# Shaping a minibinder for a universal stress protein

The target is a universal stress protein from a Spirochaetota bacterium, possibly a single domain of it: MSNTVLVAIDFSEFSQKILDSGIKIAKGLKGKVDLIHVEEDVYRIRRSHEITPMDEEFFPVIQRFHEARLTQCQKELEKLYKKIPSALRGKKIIVEGHPTEEIAKYIDANKVTVLVIGSHGSSNLPISRLGSTTEKLARKASCSVFIIK

The starting binder has 65 residues: DEEELEEGFKEVLEIVVEAVKEYLEKKGLDADKYIDQIIELFARFFPNPKQRELFKKKLEELRNQ

Predicted starting complex, target first:
């Protein structure tokens, strides 16, 4: 049974640091690094007033953003993936959904040994506070969780 | 490598700004009144602060249209 280190990537300025930590852990465990990015479902963006997703004429704007964003995410994740030493490379995964739910599901389905995730994400939280996804995964994940500060 | 990521990000910016401009013109909406809401809708997808600020700045340019 091989060890799988799952590295959660949100493409923040901390993504490289998080990946570097995951690579070090995988080397120590003689395991492989899986990369996962969960893109929030753009069609479920919280409504705001008149120009919300519920405005049918705004839907094409959302579609063009979604297509462009997905292409960008694929390119960015591939760049990070190529930085993983070839002997340690596992899976590269992009999914759309709820980050906490999709990551927890992947951990169970793939028998992930350890999750590596950042303390902050897309929010400008104080350094003493965890992001909501990280906090929830620390409680919900069925494996050990390394939180990178 | 960094240049490639910036180019892909700039492409997303250009596509979104163009699409938003077309939407506002089609609806006859005043950009000054709606641009903050539009920025809020999409900014969460850019956790990199530099990208987020560039995104905001490019959409803000529509205010003077």
């Amino acid at each position: 049974m091989s060890n799988t280190v799952l590295v959660a990537i949100d493409f923040s300025e901390f993504s490289q640091k998080i990946l570097d930590s995951g690579i070090k852990i995988a080397k120590g465990l003689k395991g492989k690094v899986d990369l996962i990015h969960v893109e929030e479902d753009v069609y479920r963006i919280r409504r705001s007033h008149e120009i919300t997703p519920m405005d049918e004429e705004f839907f094409p704007v959302i579609q063009r953003f979604h297509e462009a964003r997905l292409t960008q995410c694929q390119k960015e994740l591939e760049k990070l993936y190529k930085k993983i030493p070839s002997a340690l490379r596992g899976k590269k995964i992009i999914v759309e959904g709820h980050p906490t739910e999709e990551i927890a599901k992947y951990i169970d389905a793939n028998k992930v040994t350890v999750l590596v995730i950042g303390s902050h994400g897309s929010s400008n939280l104080p350094i003493s506070r965890l992001g909501s996804t990280t906090e929830k995964l620390a409680r919900k994940a069925s494996c050990s969780v390394f939180i990178i500060k | 490598d960094e240049e490639e990521l910036e180019e892909g990000f700039k492409e997303v910016l250009e596509i979104v700004v163009e699409a938003v401009k077309e939407y506002l013109e089609k609806k006859g909406l005043d950009a000054d009144k709606y641009i903050d809401q539009i920025i809020e809708l999409f900014a969460r997808f850019f956790p990199n602060p530099k990208q987020r600020e560039l995104f905001k700045k490019k959409l803000e340019e529509l205010r003077n249209q």

The site centers on a hydrophobic patch formed by target Ile45, Phe58, Val61, Ile62 and Phe65, bordered by polar residues such as Asp55, Arg64 and Gln72. The binder covers it with helices 1 and 2, while the loop leading into helix 3 lies near target Ser12.

Every structure and binding outcome here is computed, and nothing is measured. Each variant is built on the best design so far, the incumbent, and compared with it.

## The rim around target Ile51 and Asp55

Q37P replaces a helix 2 glutamine that rests against target His49. Predicted binding is unchanged. The proline leans on target Ile51 instead, apparently an even trade, and the starting design remains the incumbent.

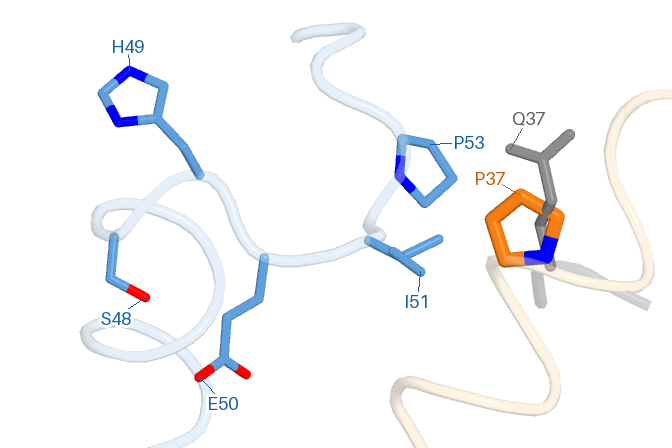
Q37P near target His49 and Ile51, with the old side chain gray, the new one orange and target residues blue. Only one of the repeated predictions is pictured each time, with dashes for its possible hydrogen bonds; the description keeps to bonds found in a majority of the models.

Y23K changes a helix 1 tyrosine that hydrogen-bonds to target Asp55 and contacts Ile51, Glu57, Phe58 and Val61. Predicted affinity is lower. The lysine engages only target Glu57, and the binder shifts. A salt bridge seems a poor replacement for the ring's broad contact.

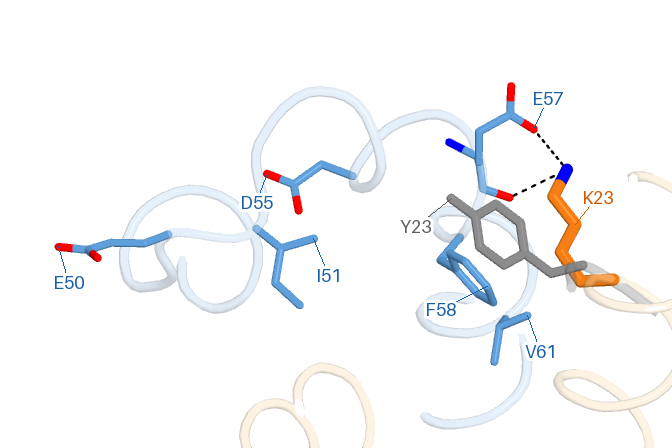
Y23K with target Asp55, Glu57, Phe58 and Val61.

## The edge at target Gln72 and Glu76

G8S, at a helix 1 glycine that grazes target Gln72, is combined with Q37P, again removing the glutamine beside target His49. The pair brings a predicted gain and becomes the incumbent. Ser8 nestles against target Gln72 and Lys75, while Pro37 hardly reaches the target. Since Q37P alone was neutral, the serine probably accounts for the gain by filling space that glycine leaves empty.

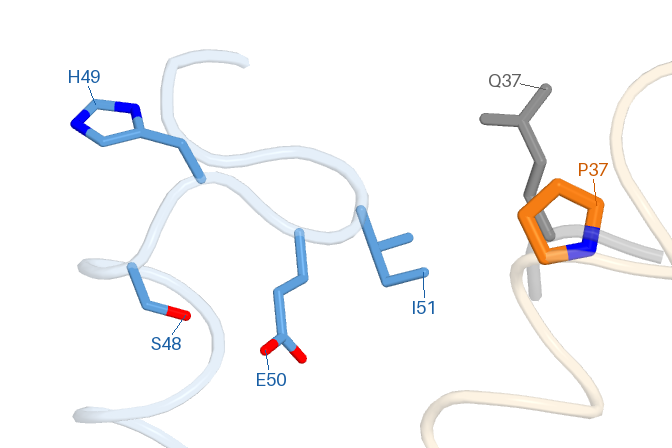
Q37P with target His49, Glu50 and Ile51.

Q51E puts a charge on a helix 3 residue that only brushes target Gln72 and Glu76. It is predicted to improve binding and is carried forward. Its own contacts do not explain this, because Glu51 sits near the like-charged target Glu76. The benefit may be indirect: binder Glu6 gains a salt bridge to target Lys79, and Ser8 a hydrogen bond to target Glu76.

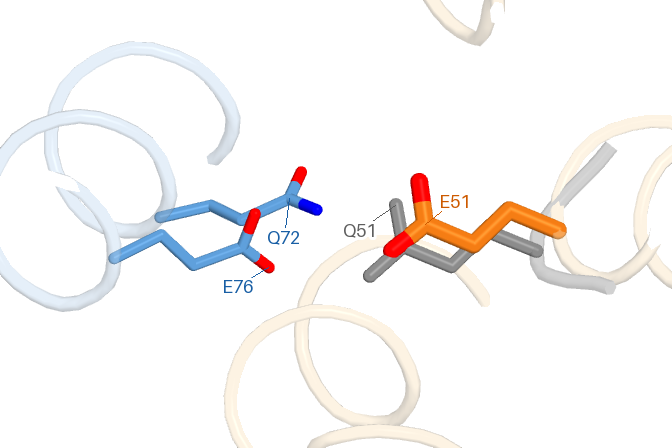
Q51E with target Gln72 and Glu76.

## The central patch and its borders

E40A and F45N both alter helix 2. Binder Glu40 has no lasting target contact, whereas Phe45 lies against target Glu39, Glu40, Val42, Ile45 and Phe65. The variant scores below the incumbent. Asn45 hydrogen-bonds to target Glu39 but loses Val42 and Ile45, and Ala40 just skims target Glu50. Lost hydrophobic packing is a plausible cause, though this pair cannot separate the two substitutions.

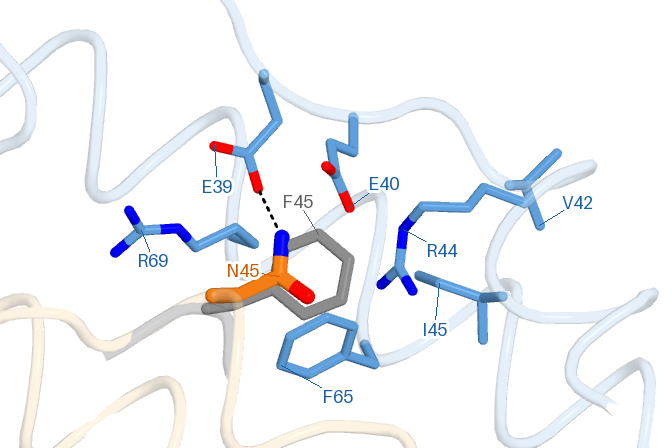
F45N with target Glu39, Val42, Ile45 and Phe65.

V12Y and E22Y replace a valine tucked against target Phe65, Ala68 and Gln72 and a glutamate paired with target Arg64. The predicted loss is large, and the binder can no longer be placed with confidence. Crowding at position 12, the missing salt bridge or both could be responsible.

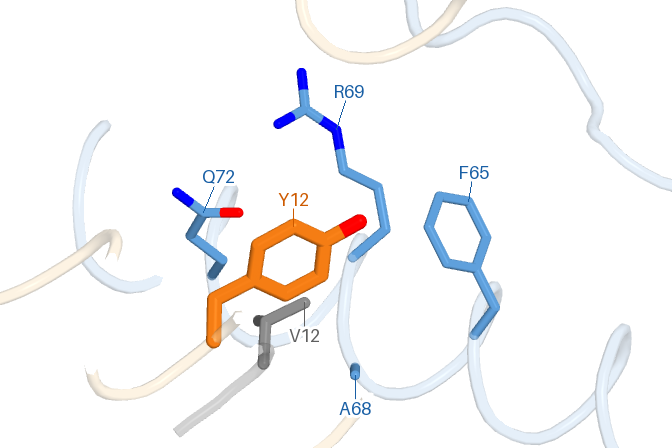
V12Y with target Phe65, Ala68 and Gln72.

Y34F removes the hydroxyl from a helix 2 tyrosine in glancing contact with target Pro53. Predicted binding stays about the same, so the incumbent stands. Phe34 settles onto that proline, and the hydroxyl appears dispensable.

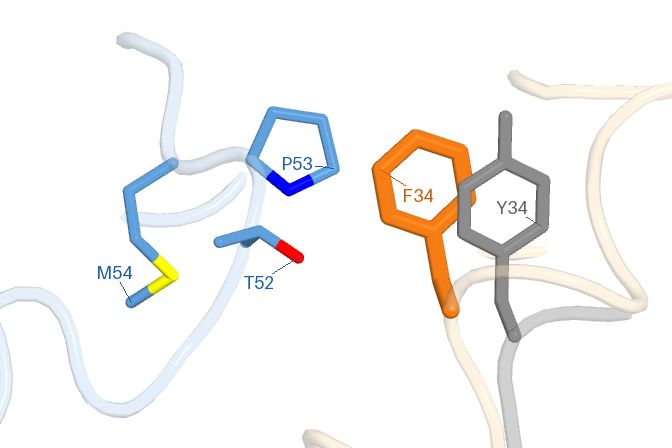
Y34F with target Pro53 and Met54.

L41F enlarges a helix 2 leucine touching target Ile51, while P49K replaces a helix 3 proline beside target Glu13. The variant scores level with the incumbent and is set aside. Phe41 reaches target Val42, Ile45, Pro53, Phe58 and Ile62, and Lys49 makes a backbone hydrogen bond to target Glu13. Broader contact need not bring a predicted gain, although one substitution could mask the other.

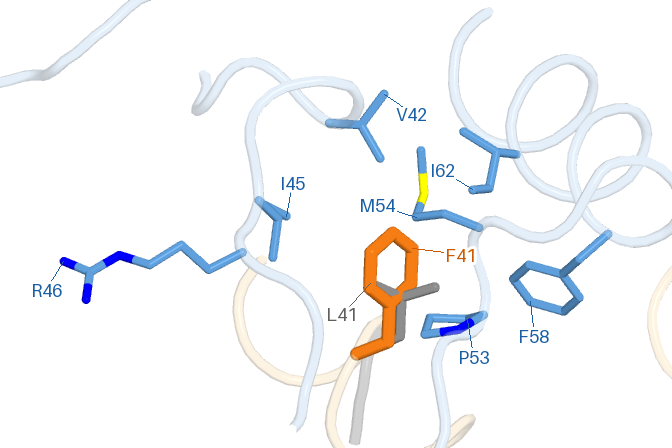
L41F with target Val42, Ile45, Pro53, Phe58 and Ile62.

L41Y puts a tyrosine in place of the same leucine next to target Ile51. This is predicted to impair binding. Tyr41 touches target Ile62 and hydrogen-bonds to the backbone of target Val42, while binder Arg44 and Phe45 each lose a contact. Since the phenylalanine variant was tolerated, the likely problem is fitting a hydroxyl into this greasy hollow.

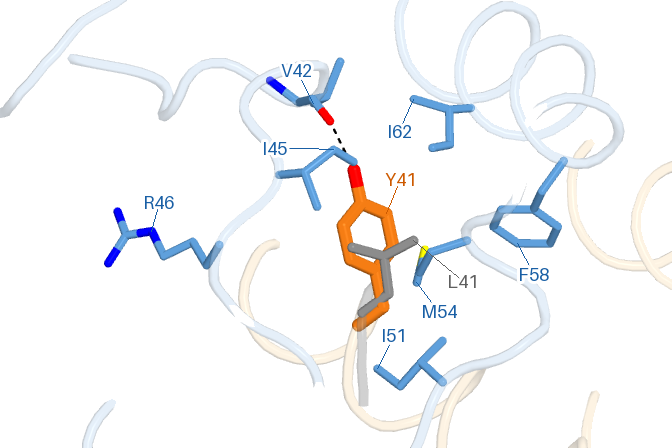
L41Y with target Val42, Ile45, Phe58 and Ile62.

## Aromatic side chains of helices 1 and 2

F9L shrinks a helix 1 phenylalanine that rests on target Gln72. Predicted binding is reduced. The leucine scarcely reaches that glutamine, Ser8 loses its packing, and the bridge from binder Glu6 to target Lys79 disappears. The ring may help position this end of the helix.

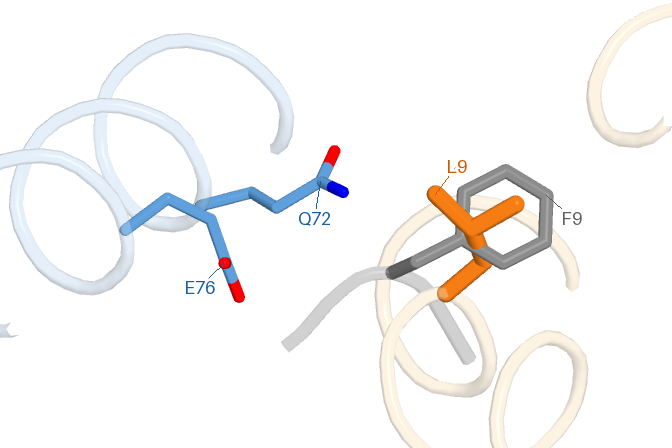
F9L with target Gln72 and Glu76.

Y23L and R44K change two binder residues that make both polar and packing contacts. Tyr23 hydrogen-bonds to target Asp55 and covers Glu57, Phe58 and Val61; Arg44 pairs with target Glu40, hydrogen-bonds to His49 and touches Ile45. The result is a predicted loss. Leu23 keeps the packing without the hydrogen bond, binder Lys27 loses its bridge to target Asp55, and Lys44 makes only faint contact. Either substitution could be costly, as both remove polar links.

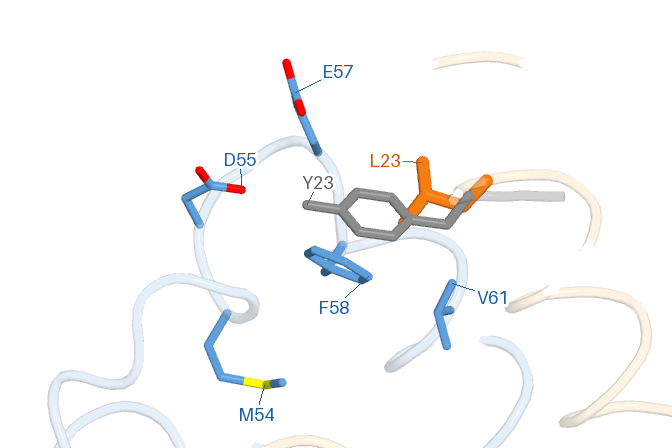
Y23L with target Asp55, Glu57, Phe58 and Val61.

F45N, now alone, removes the ring that spans target Val42, Ile45 and Phe65. Predicted affinity falls. Asn45 again bonds to target Glu39 and keeps its backbone hydrogen bond to target Arg69, but gives up Val42 and Ile45. This substitution thus suffices for a loss without E40A, probably because a small amide cannot cover the hydrophobic surface.

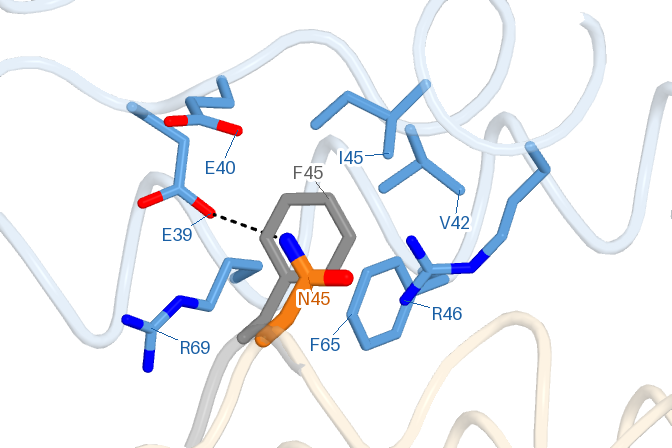
F45N with target Glu39, Val42, Ile45, Phe65 and Arg69.

Y34W enlarges the tyrosine that grazes target Pro53, and E51A truncates the glutamate near target Glu76. The variant scores far below the incumbent. Trp34 only brushes target Met54, and Ala51 has no steady partner. Salt bridges from binder Glu6 to target Lys79 and from binder Glu11 to target Lys75 vanish. That suggests a disturbed helix 1 edge, but neither substitution can be singled out.

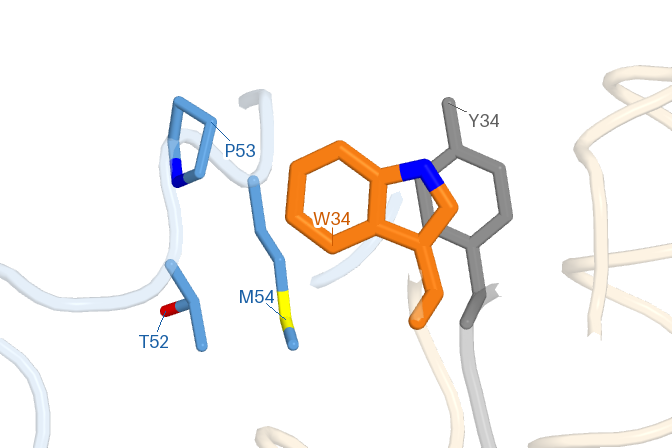
Y34W with target Pro53 and Met54.

## The binder's loops and helix 3

P47S replaces a loop proline lying against target Ser12. Predicted binding is improved, and this variant becomes the incumbent. Ser47 keeps that contact, adds one with target Asp10 and hydrogen-bonds to its backbone. A small polar side chain seems to suit this loop, offering a hydrogen bond that proline cannot.

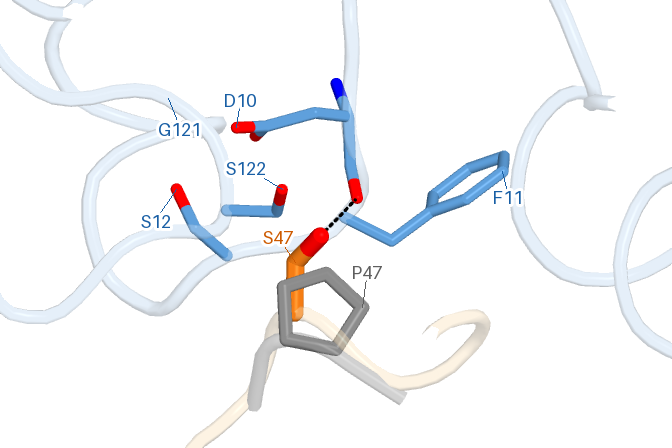
P47S with target Asp10, Phe11 and Ser12.

N48D alters an asparagine that skims target Phe11, Ser12 and Glu13, and comes with P49K, at the proline against target Glu13. There is no clear predicted change, and neither is kept. Asp48 brings like charge near target Glu13, while Lys49 makes a backbone hydrogen bond to it. The effects may cancel, or both may be small.

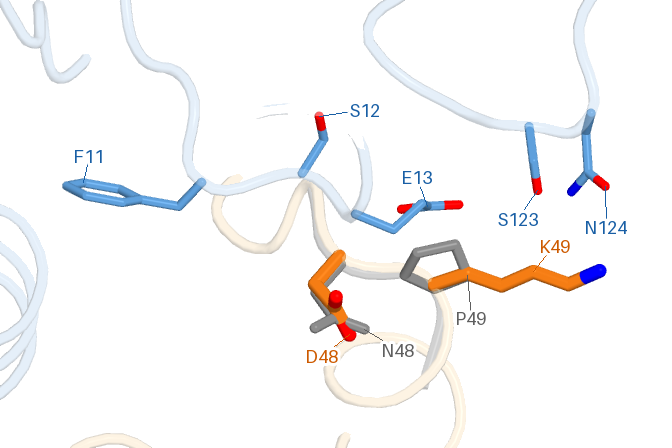
N48D and P49K with target Phe11, Ser12 and Glu13.

D1S changes the binder's first residue, which has no stable partner, alongside N48D at the asparagine bordering target Phe11, Ser12 and Glu13. Predicted affinity holds steady, leaving the incumbent in place. Ser1 stays free and Asp48 makes only light contact, so both positions appear peripheral.

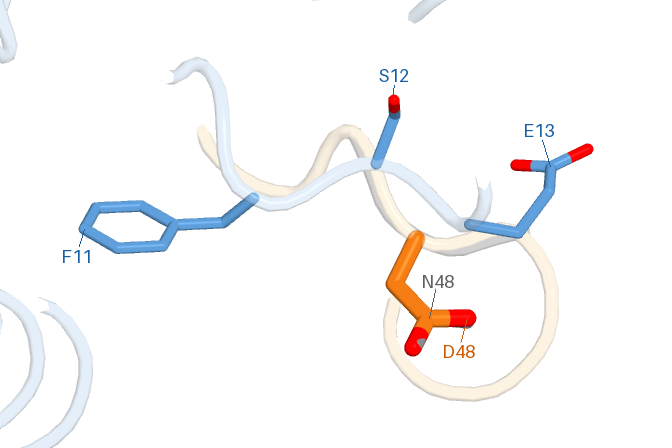
N48D with target Phe11, Ser12 and Glu13.

E51Y replaces the glutamate near target Glu76, which in the incumbent also hydrogen-bonds to target Gln72. The substitution is predicted to impair binding. Tyr51 lacks that bond, and the links from binder Glu6 to target Lys79 and from Ser8 to target Glu76 disappear. Both arrived with Q51E, supporting the idea that glutamate helps organize this edge.

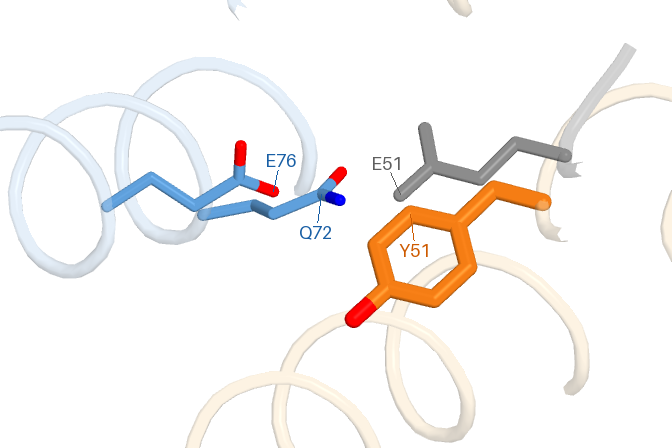
E51Y with target Gln72 and Glu76.

## The whole interface

The best design carries G8S, Q37P, P47S and Q51E. It shows a large predicted gain over the start, with a confidently modelled interface: DEEELEESFKEVLEIVVEAVKEYLEKKGLDADKYIDPIIELFARFFSNPKERELFKKKLEELRNQ

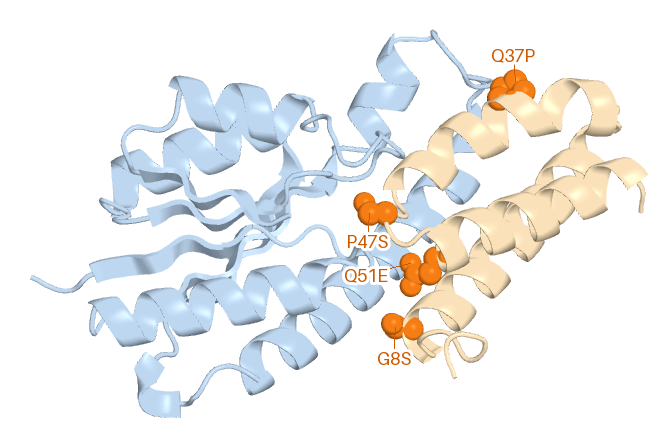
The final complex, with the target pale blue, the binder pale orange and side chains that differ from the start as orange spheres.

The predictions favor a hydrophobic center that covers target Val42, Ile45, Phe58, Val61, Ile62 and Phe65. Binder Phe45 and Tyr23 outperform their tested replacements, and position 41 suits leucine or probably phenylalanine. Binder Val12, Ile15, Val16, Ala19, Phe42 and Phe46 complete this surface, though none was tested alone.

At the edges, the predictions favor small hydrogen-bonding side chains: Ser8 beside target Gln72 and Glu76, and Ser47 at the target Asp10 backbone. They also favor Phe9 and Glu51 near target Gln72. Binder Glu6, Glu22, Lys27 and Arg44 supply complementary charges for target Lys79, Arg64, Asp55 and Glu40, respectively. Positions 1, 37, 48 and 49 appear tolerant.

The changes to avoid are lysine at 23, asparagine at 45, tyrosine at 41 or 51, and leucine at 9. The pairs V12Y with E22Y and Y34W with E51A bring the largest predicted losses, and Y23L with R44K is also disfavored.